Reading substitutions in a nanobody against a primosomal protein N domain

The surface this nanobody covers is a mostly helical face of a primosomal protein N C-terminal domain-containing protein from Bacillaceae. It mixes charged and polar side chains with tyrosines and small aliphatic residues. All structures and binding outcomes here are computed, and none has been checked by experiment.

Target sequence: MTLITVAHQEAPAAAKTAEKIAAYMRKQLSNEAVVLGPVASPIARLHDRYRYQCMIKYKREPNVTAALKAVIDRYQADAAHGGAAITVDTNPYMMM

Starting nanobody: EVQLVESGGGLVQAGGSLRLSCVASGITLSGDLLAWYRQPPGNERDWVATIARSTTAYADSVKGRFTVSRDNAKNTLYLQMNSLEPEDTATYYCWDFDNDIWGQGTLVTVSS

Modelled complex:
């Protein structure tokens, strides 16, 4: 199970980025995997950043790690320049 | 106005090689996440390869045989396909993450 969090100073930008990532993950994974969200994360609204979250539930998806690395790479420089920040947690015990 | 155009498909014997090209217009590919998909006849579109700024990834069925790359100066995405097998027969599409657009596809036929 994997939690993806998208953070941005502007809520519409966080939401749009999260939706693009969810749509991409649905294209990358089999129909046996479930992509939930994106949904806003009110608990994680700290320091003027809005967060949207997607949850991916799967048992065997050999492509999930590669798909996530490509997304992280796409956004890796954007956070330093006012763009969206992407966080991936494969053990989301802090997820509410 | 925004377009992706694939080329380079054709008929090739098993064991052969092809290089596919995807040329973008109306957008800049630099920094984007791009992918190749393929649709075998009568089947669903399957993921083949992905490239981002520094990351490349491949479906297990093509690892070691296919290489994705880009030439930012030419605004072009490539797929080098080596050691082709009849199971690689499909229409190959490029896809752009940021704009969620597809090219028209290029047909690759691998004969045994």
């Amino acid at each position: 199970m994997t939690l993806i969090t998208v953070a941005h100073q502007e809520a519409p930008a966080a939401a749009k980025t999260a939706e693009k990532i969810a749509a991409y993950m649905r294209k990358q994974l089999s129909n046996e995997a479930v992509v939930l969200g994106p949904v806003a994360s009110p608990i994680a609204r700290l320091h003027d950043r809005y967060r949207y979250q997607c949850m991916i539930k799967y048992k065997r998806e050999p492509n999930v790690t590669a798909a996530l690395k490509a997304v992280i790479d796409r956004y890796q420089a954007d956070a330093a320049h006012g763009g969206a920040a992407i966080t991936v947690d494969t053990n989301p015990y802090m997820m509410m | 106005e925004v377009q992706l155009v694939e080329s380079g498909g054709g008929l090739v014997q098993a064991g052969g090689s092809l290089r596919l090209s995807c040329v973008a217009s109306g957008i800049t590919l630099s920094g984007d996440l791009l992918a190749w998909y393929r649709q075998p006849p009568g089947n669903e579109r399957d993921w083949v390869a992905t490239i981002a700024r520094s990351t490349t990834a491949y479906a297990d069925s093509v690892k070691g045989r296919f290489t994705v790359s880009r030439d930012n100066a030419k605004n072009t995405l490539y797929l080098q396909m080596n050691s082709l097998e009849p199971e690689d027969t499909a229409t190959y599409y490029c896809w752009d993450f940021d704009n969620d657009i597809w090219g028209q596809g290029t047909l690759v036929t691998v004969s045994s």

Numbering runs sequentially along each chain and follows no antibody scheme. The target offers Lys20, Tyr24, Lys27 and Gln28 from one helical stretch, and Ala70, Val71, Asp73, Arg74 and Tyr75 from another. The nanobody meets them with its three variable loops, CDR1 to CDR3, and with framework residues Tyr37, Trp47 and Trp102. Every substitution is in the nanobody, and each step is made on the running best and compared with it.

What does Asp32Glu + Leu33Met + Asp98Gln do, across CDR1 and CDR3? It is predicted to be strongly deleterious. Met33 keeps leucine's contacts with the target's Tyr24, Ala70, Val71 and Arg74. However, Glu32 only grazes Arg74, where aspartate formed a salt bridge, and Gln98 trades salt bridges with the target's Lys20 and Arg74 for a hydrogen bond to Arg74. Lost charge pairing is a plausible cause, though the substitutions cannot be separated. The starting design stays.

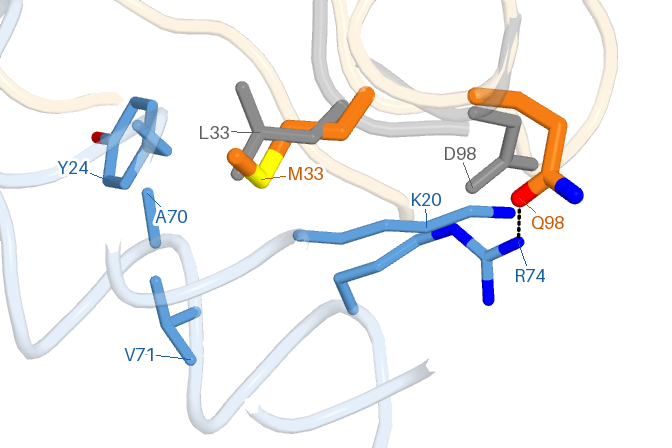
Leu33Met and Asp98Gln beside the target's Lys20, Tyr24 and Arg74, with old side chains gray, new ones orange and target residues blue. Here and below, any dashes link polar atoms that lie close in one sampled model; the text follows the consensus of the predictions, so the two can differ.

How does Arg53Pro + Ser54Glu + Thr55Ser in CDR2 fare? This step is expected to enhance affinity. Arg53 held a positive charge near the target's Arg74, whereas proline rests against both Asp73 and Arg74. Glu54 keeps a backbone hydrogen bond to Asp73, and Ser55 keeps threonine's hydrogen bonds to it while shedding its packing. Relief of repulsion may outweigh these losses and that of the nanobody's Asp32 salt bridge, but no substitution is isolated. All three enter the running best.

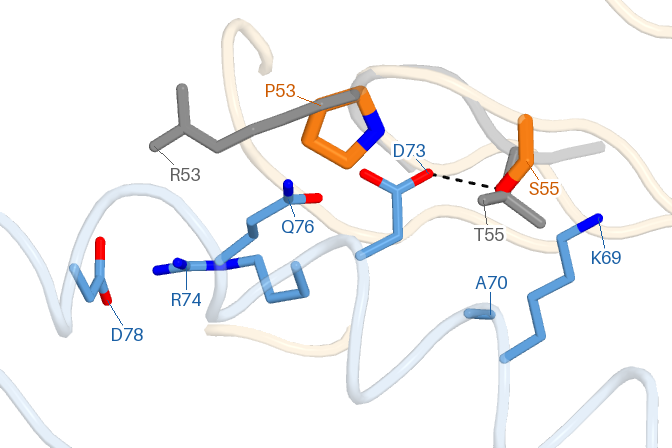
Arg53Pro and Thr55Ser near the target's Ala70, Asp73 and Arg74.

What follows from Trp95Met + Phe97Tyr + Asp98Gln in CDR3? A large reduction in affinity is expected, and the variant cannot be placed reliably on the target. Trp95 lay against the target's Tyr24 and Lys27, Phe97 nestled among Lys20, Ile21, Tyr24, Arg74 and Tyr75, and Asp98 paired with Arg74. Removing a ring, adding a hydroxyl and neutralizing a charge could each contribute.

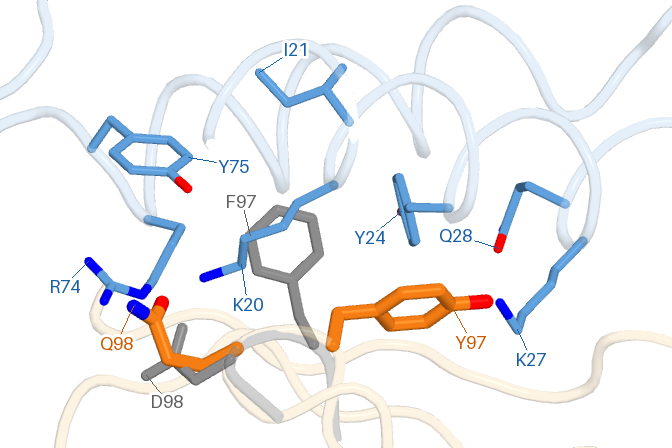
Phe97Tyr and Asp98Gln laid onto the earlier design's pose, near the target's Lys20, Tyr24 and Arg74.

What about Asp32Asn alone, in CDR1? It is predicted to be deleterious. Either side chain only brushes the target's Arg74, so the local contacts explain little. Elsewhere, the nanobody's Phe97 loses its contact with Arg74 and its Asp100 loses a salt bridge to the target's Lys27, although Asp98 settles against Arg74. Aspartate is retained at this step.

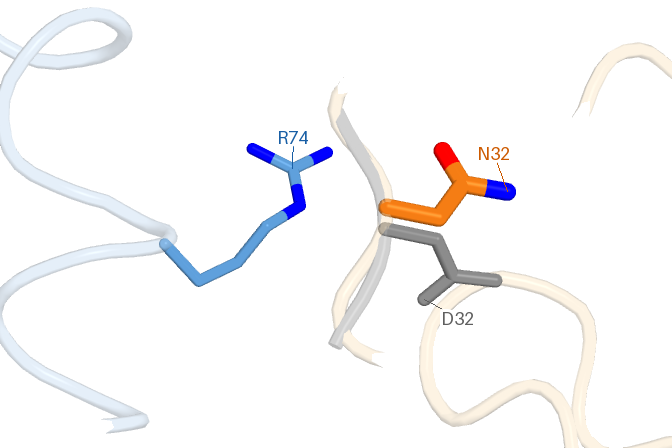
Asp32Asn beside the target's Arg74.

What happens with Gly31Tyr + Phe97Trp + Asp98Trp, in CDR1 and CDR3? The prediction is strongly deleterious, with no dependable binding arrangement. Gly31 made a backbone hydrogen bond with the target's Arg74, and glycine permits backbone shapes that other residues resist. The tryptophans may also crowd the site Phe97 occupied, and one of them removes the charge at position 98.

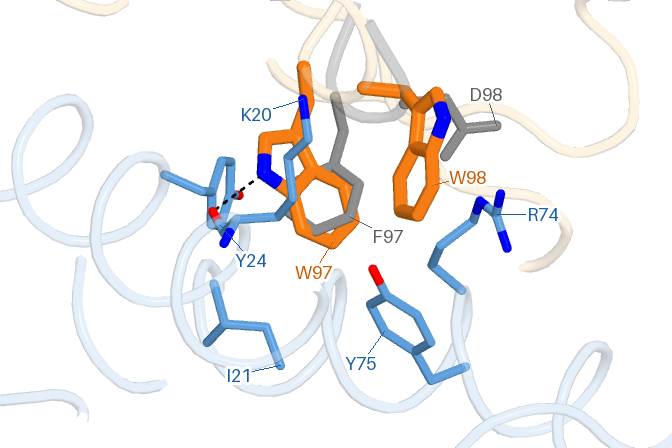
Phe97Trp and Asp98Trp near the target's Lys20, Tyr24, Arg74 and Tyr75.

How does Pro53Lys in CDR2 compare with the running best? It is expected to reduce affinity. Lysine reaches the target's Asp78 for a new salt bridge, but gives up proline's packing and puts positive charge back beside Arg74. The nanobody's Gly31 also loses its hydrogen bond, and its Ala52 leaves the target's Ala70. A new salt bridge apparently cannot pay for repulsion and a looser fit.

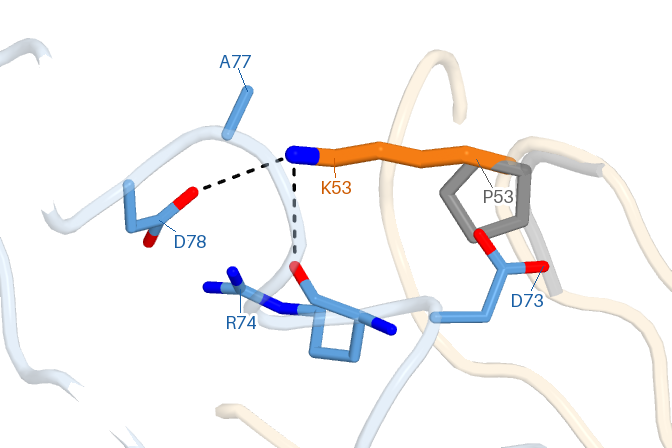
Pro53Lys among the target's Asp73, Arg74 and Asp78.

What is the effect of Leu29Ile + Pro53Ser + Glu54Ser, in CDR1 and CDR2? Affinity is expected to fall sharply. Position 29 makes no steady target contact with either residue. Both serines hydrogen-bond to the target's Asp73, but the packing of Pro53 and Glu54 disappears, as does the contact of the nanobody's Phe97 with the target's Arg74. Since serine brings no positive charge, proline may offer more than relief from repulsion, perhaps shape or loop rigidity.

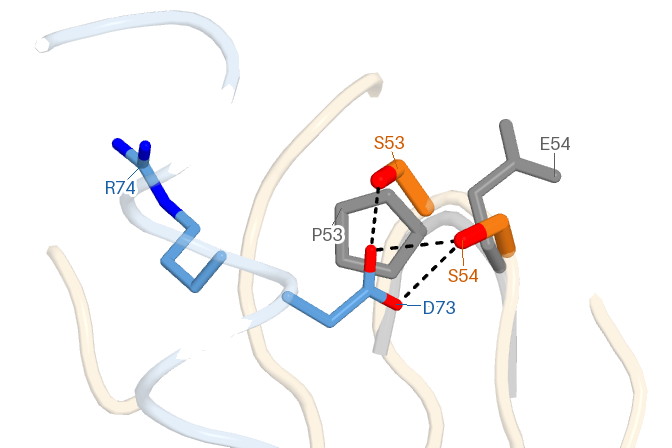
Pro53Ser and Glu54Ser beside the target's Asp73 and Arg74.

How does the design respond to Thr50Phe + Ser55Trp + Phe97Asn + Asp100Gly, in CDR2 and CDR3? The set is predicted to be highly deleterious and leaves the pose uncertain. Trp55 cannot reproduce serine's hydroxyl bond to the target's Asp73, Asn97 removes a well-surrounded ring, and Gly100 cannot pair with the target's Lys27. Any of these could obscure the effect of enlarging Thr50, which had only light contacts.

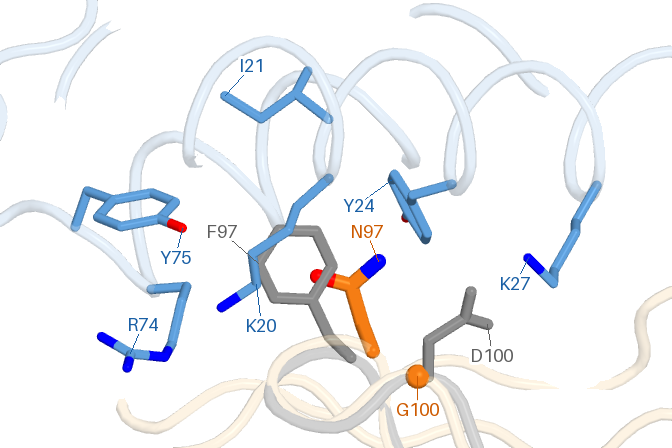
Phe97Asn and Asp100Gly laid onto the earlier design's pose, near the target's Tyr24, Lys27 and Tyr75.

Where does Thr50Tyr + Pro53His + Trp95Gln lead, in the same two loops? It is expected to reduce affinity greatly, and no convincing complex emerges. Thr50 skimmed the target's Tyr24, Gln28 and Ala70, a space that may be too small for tyrosine. The step also removes proline from beside the target's Arg74 and an aromatic ring from beside Lys27, so the cause remains open.

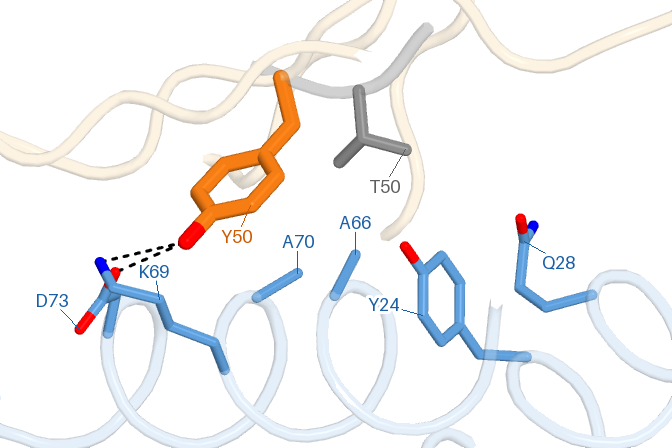
Thr50Tyr near the target's Tyr24, Gln28 and Ala70.

What comes of Gly31Leu + Asp32Ser + Leu33Val + Pro53Ser, in CDR1 and CDR2? A steep drop in affinity is expected, with no trustworthy pose. All four original residues lay at or near the target's Arg74. The shorter Val33 may also fail to span the patch formed by the target's Tyr24, Ala70 and Val71, which leucine covered.

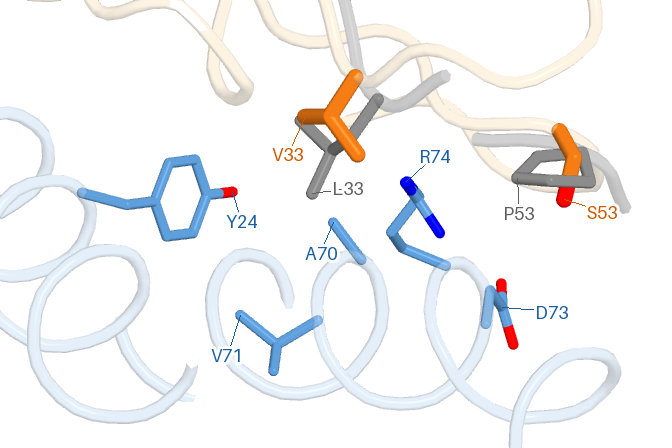
Leu33Val and Pro53Ser near the target's Tyr24, Ala70, Asp73 and Arg74.

And Asp32Ser + Leu33Phe + Phe97Val + Asp100Trp, in CDR1 and CDR3? This too is predicted to be strongly deleterious, and its placement is unresolved. Leu33 and Phe97 both touched the target's Tyr24 and Arg74, and enlarging one while shrinking the other need not preserve their joint shape. Two negative charges also disappear opposite a lysine- and arginine-bearing surface.

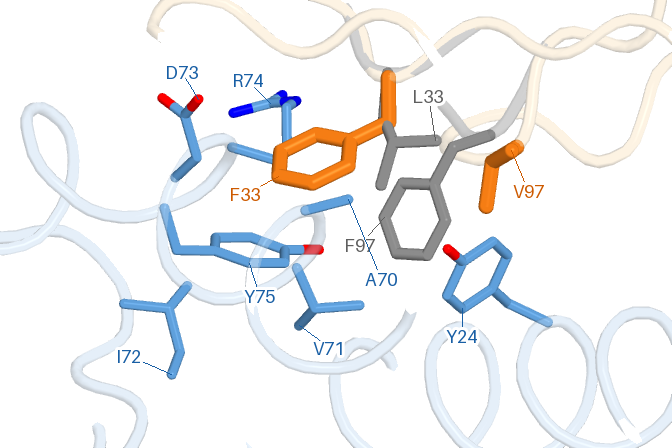
Leu33Phe and Phe97Val laid onto the earlier design's pose, near the target's Tyr24, Val71 and Arg74.

What does Ala35Asn in CDR1 do by itself? It is predicted to be beneficial. Alanine had no steady contact, while the longer, polar asparagine hydrogen-bonds to the target's Tyr24. The nanobody's Tyr37 also comes to lie against the target's Gln28, although Asp100 loses its salt bridge with Lys27. The likely gain is a polar partner for Tyr24 from a previously idle position. Asn35 joins the running best.

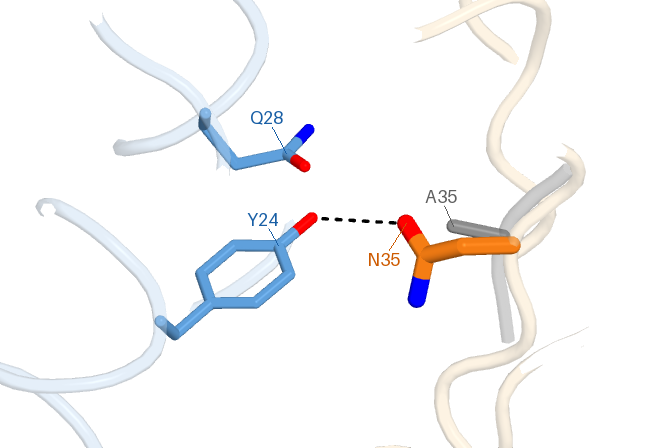
Ala35Asn beside the target's Tyr24 and Gln28.

How does Leu33Pro + Thr50Pro + Ala57Val + Phe97Gln fare, across all three loops? It is expected to reduce affinity severely, and the binding mode becomes unclear. Leu33 and Phe97 both supplied hydrophobic contact with the target's Tyr24. Prolines at positions 33 and 50 also remove backbone hydrogen-bond donors and may distort the nanobody. Ala57 had only grazed the target's Ala66.

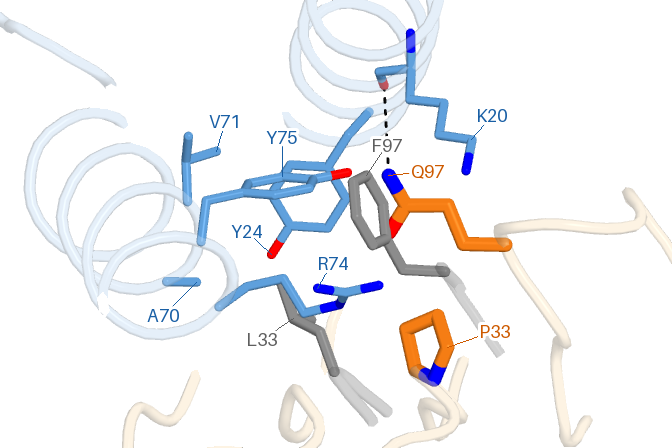
Leu33Pro and Phe97Gln near the target's Tyr24, Ala70 and Tyr75.

What is the result of Asp98Tyr alone, in CDR3? It is predicted to be strongly deleterious. Tyrosine preserves the backbone hydrogen bond with the target's Lys20 and still lies against Arg74, but the salt bridge is gone, and the nanobody's Tyr37 loses its packing against Gln28. This points to the negative charge as important, consistent with the earlier steps that put glutamine or tryptophan here.

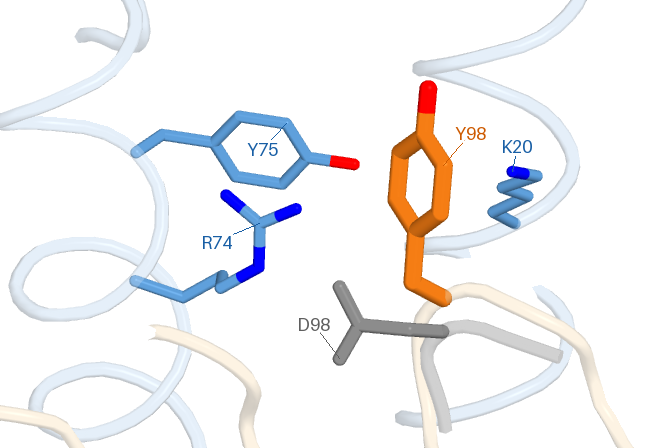
Asp98Tyr beside the target's Lys20, Arg74 and Tyr75.

What about Leu33Val + Thr50His + Ser55Arg + Asp98His, spread over the three loops? A large loss of affinity is expected, and no credible pose is found. Arg55 might seem a natural partner for the target's Asp73, but it is far longer than the serine already bonded there. With Leu33 shortened and the Asp98 charge removed as well, its own effect is unknown.

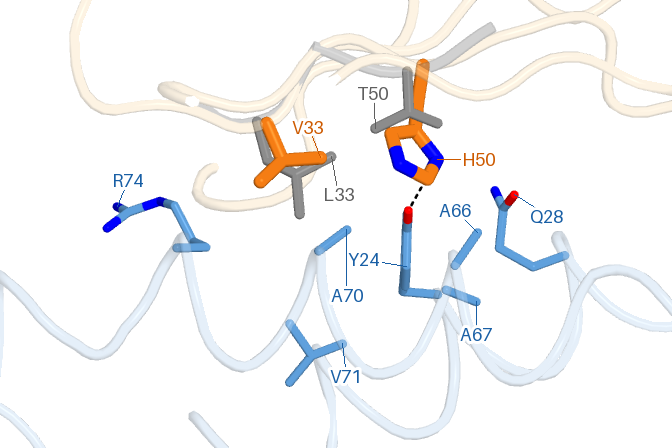
Leu33Val and Thr50His near the target's Tyr24, Gln28 and Ala70.

How do the aromatic substitutions Leu33Trp + Ser55Tyr + Asp100Tyr perform? Together they are predicted to be highly deleterious, leaving no well-defined complex. Asp100 by now only brushed the target's Lys27, so it had little contact to lose. Crowding is more plausible where Leu33 met the target's Tyr24 and Ala70, or where Ser55 bonded to Asp73.

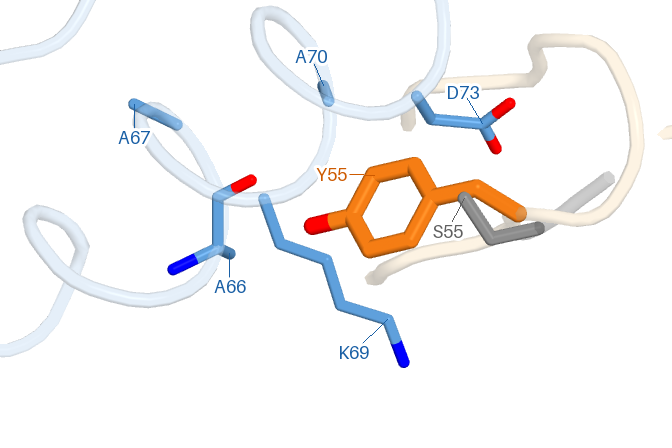
Ser55Tyr laid onto the earlier design's pose, near the target's Lys69, Ala70 and Asp73.

What does Leu33Phe do on its own in CDR1? It is expected to reduce affinity sharply, and this substitution suffices to make the pose unreliable. Leucine fitted against the target's Tyr24, Ala70 and Arg74. Phenylalanine is also hydrophobic, but larger and flat, which suggests that this site selects for shape as well as greasiness.

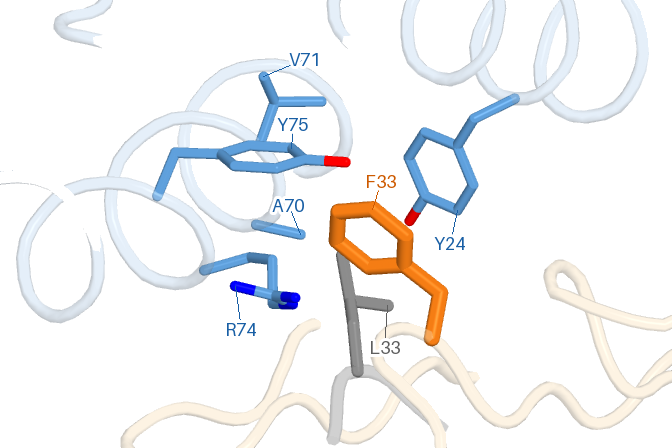
Leu33Phe among the target's Tyr24, Ala70, Val71 and Arg74.

What happens with Gly31His + Pro53Ala + Asp98Gln, one in each loop? The combination is predicted to be strongly deleterious and has no settled placement. Each original residue engaged the target's Arg74: Gly31 by a backbone hydrogen bond, Pro53 by packing and Asp98 by a salt bridge. The lost charge may be explanation enough, so little can be concluded about the other two.

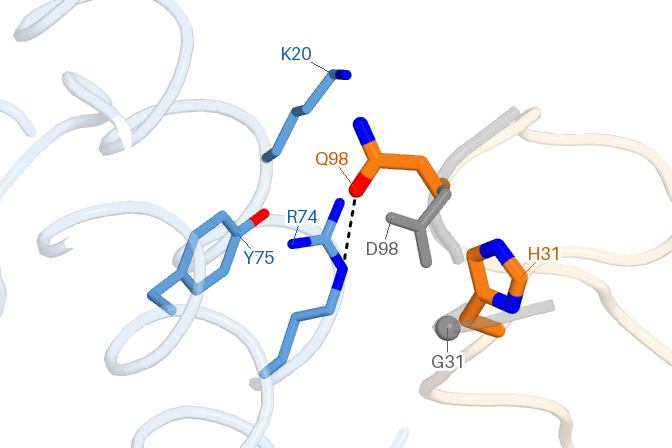
Gly31His and Asp98Gln near the target's Lys20, Arg74 and Tyr75.

How does Leu29Ile + Asp32Asn + Thr50Leu + Trp95Tyr fare, across the three loops? It is expected to enhance affinity. Leu50 sits against the target's Ala70, which threonine only skimmed. Tyr95 keeps the contact with the target's Lys27 but leaves Tyr24, and the nanobody's Asn35 gains a hydrogen bond to Gln28. Ile29 still makes no steady contact, and Asn32 only brushes the target's Arg74. Asp32Asn was predicted to be deleterious alone in an earlier background, so positions 50 and 95 are likelier contributors, though neither is isolated. All four are carried forward.

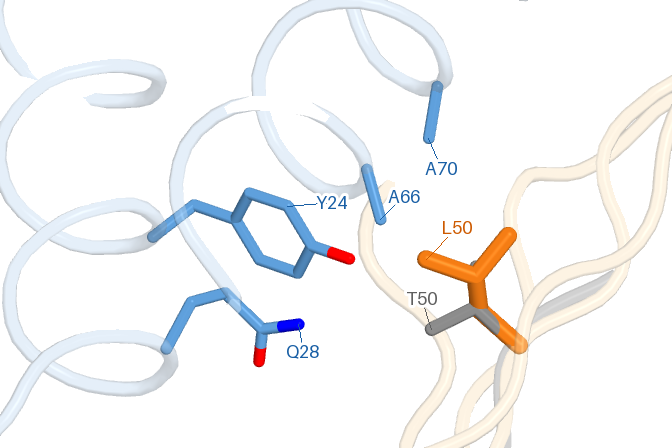
Thr50Leu near the target's Tyr24, Gln28, Ala66 and Ala70.

The overall best design carries Leu29Ile + Asp32Asn + Ala35Asn + Thr50Leu + Arg53Pro + Ser54Glu + Thr55Ser + Trp95Tyr. It is predicted to bind far better than the start, with a confidently modelled interface.

Final nanobody: EVQLVESGGGLVQAGGSLRLSCVASGITISGNLLNWYRQPPGNERDWVALIAPESTAYADSVKGRFTVSRDNAKNTLYLQMNSLEPEDTATYYCYDFDNDIWGQGTLVTVSS

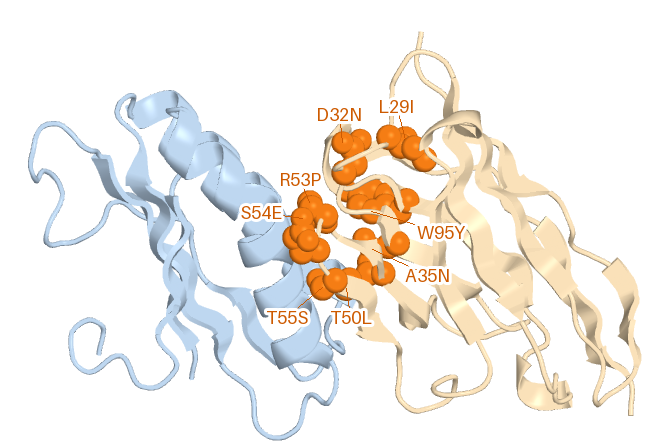
The final complex, with the target pale blue, the nanobody pale orange and side chains that differ from the start as orange spheres.

The predictions favor a binder that surrounds the target's Arg74 with aspartate at position 98, leucine at 33 and proline at 53. They favor asparagine at 35 for hydrogen bonds to the target's Tyr24 and Gln28. The best design also sets Leu50 against the target's Ala70, Tyr95 against Lys27 and Phe97 among Lys20, Ile21, Tyr24 and Tyr75, while Glu54 and the small Ser55 hydrogen-bond to Asp73. Evidence for these five comes only from combined substitutions. Framework residues Tyr37, Trp47 and Trp102 complete the interface without having been varied.

The predictions most clearly disfavor losing the negative charge at 98, an aromatic ring at 33 and positive charge at 53. More tentatively, they argue against replacing Gly31 or Phe97, putting bulk at 55 or a ring at 50, and giving up the ring at 95.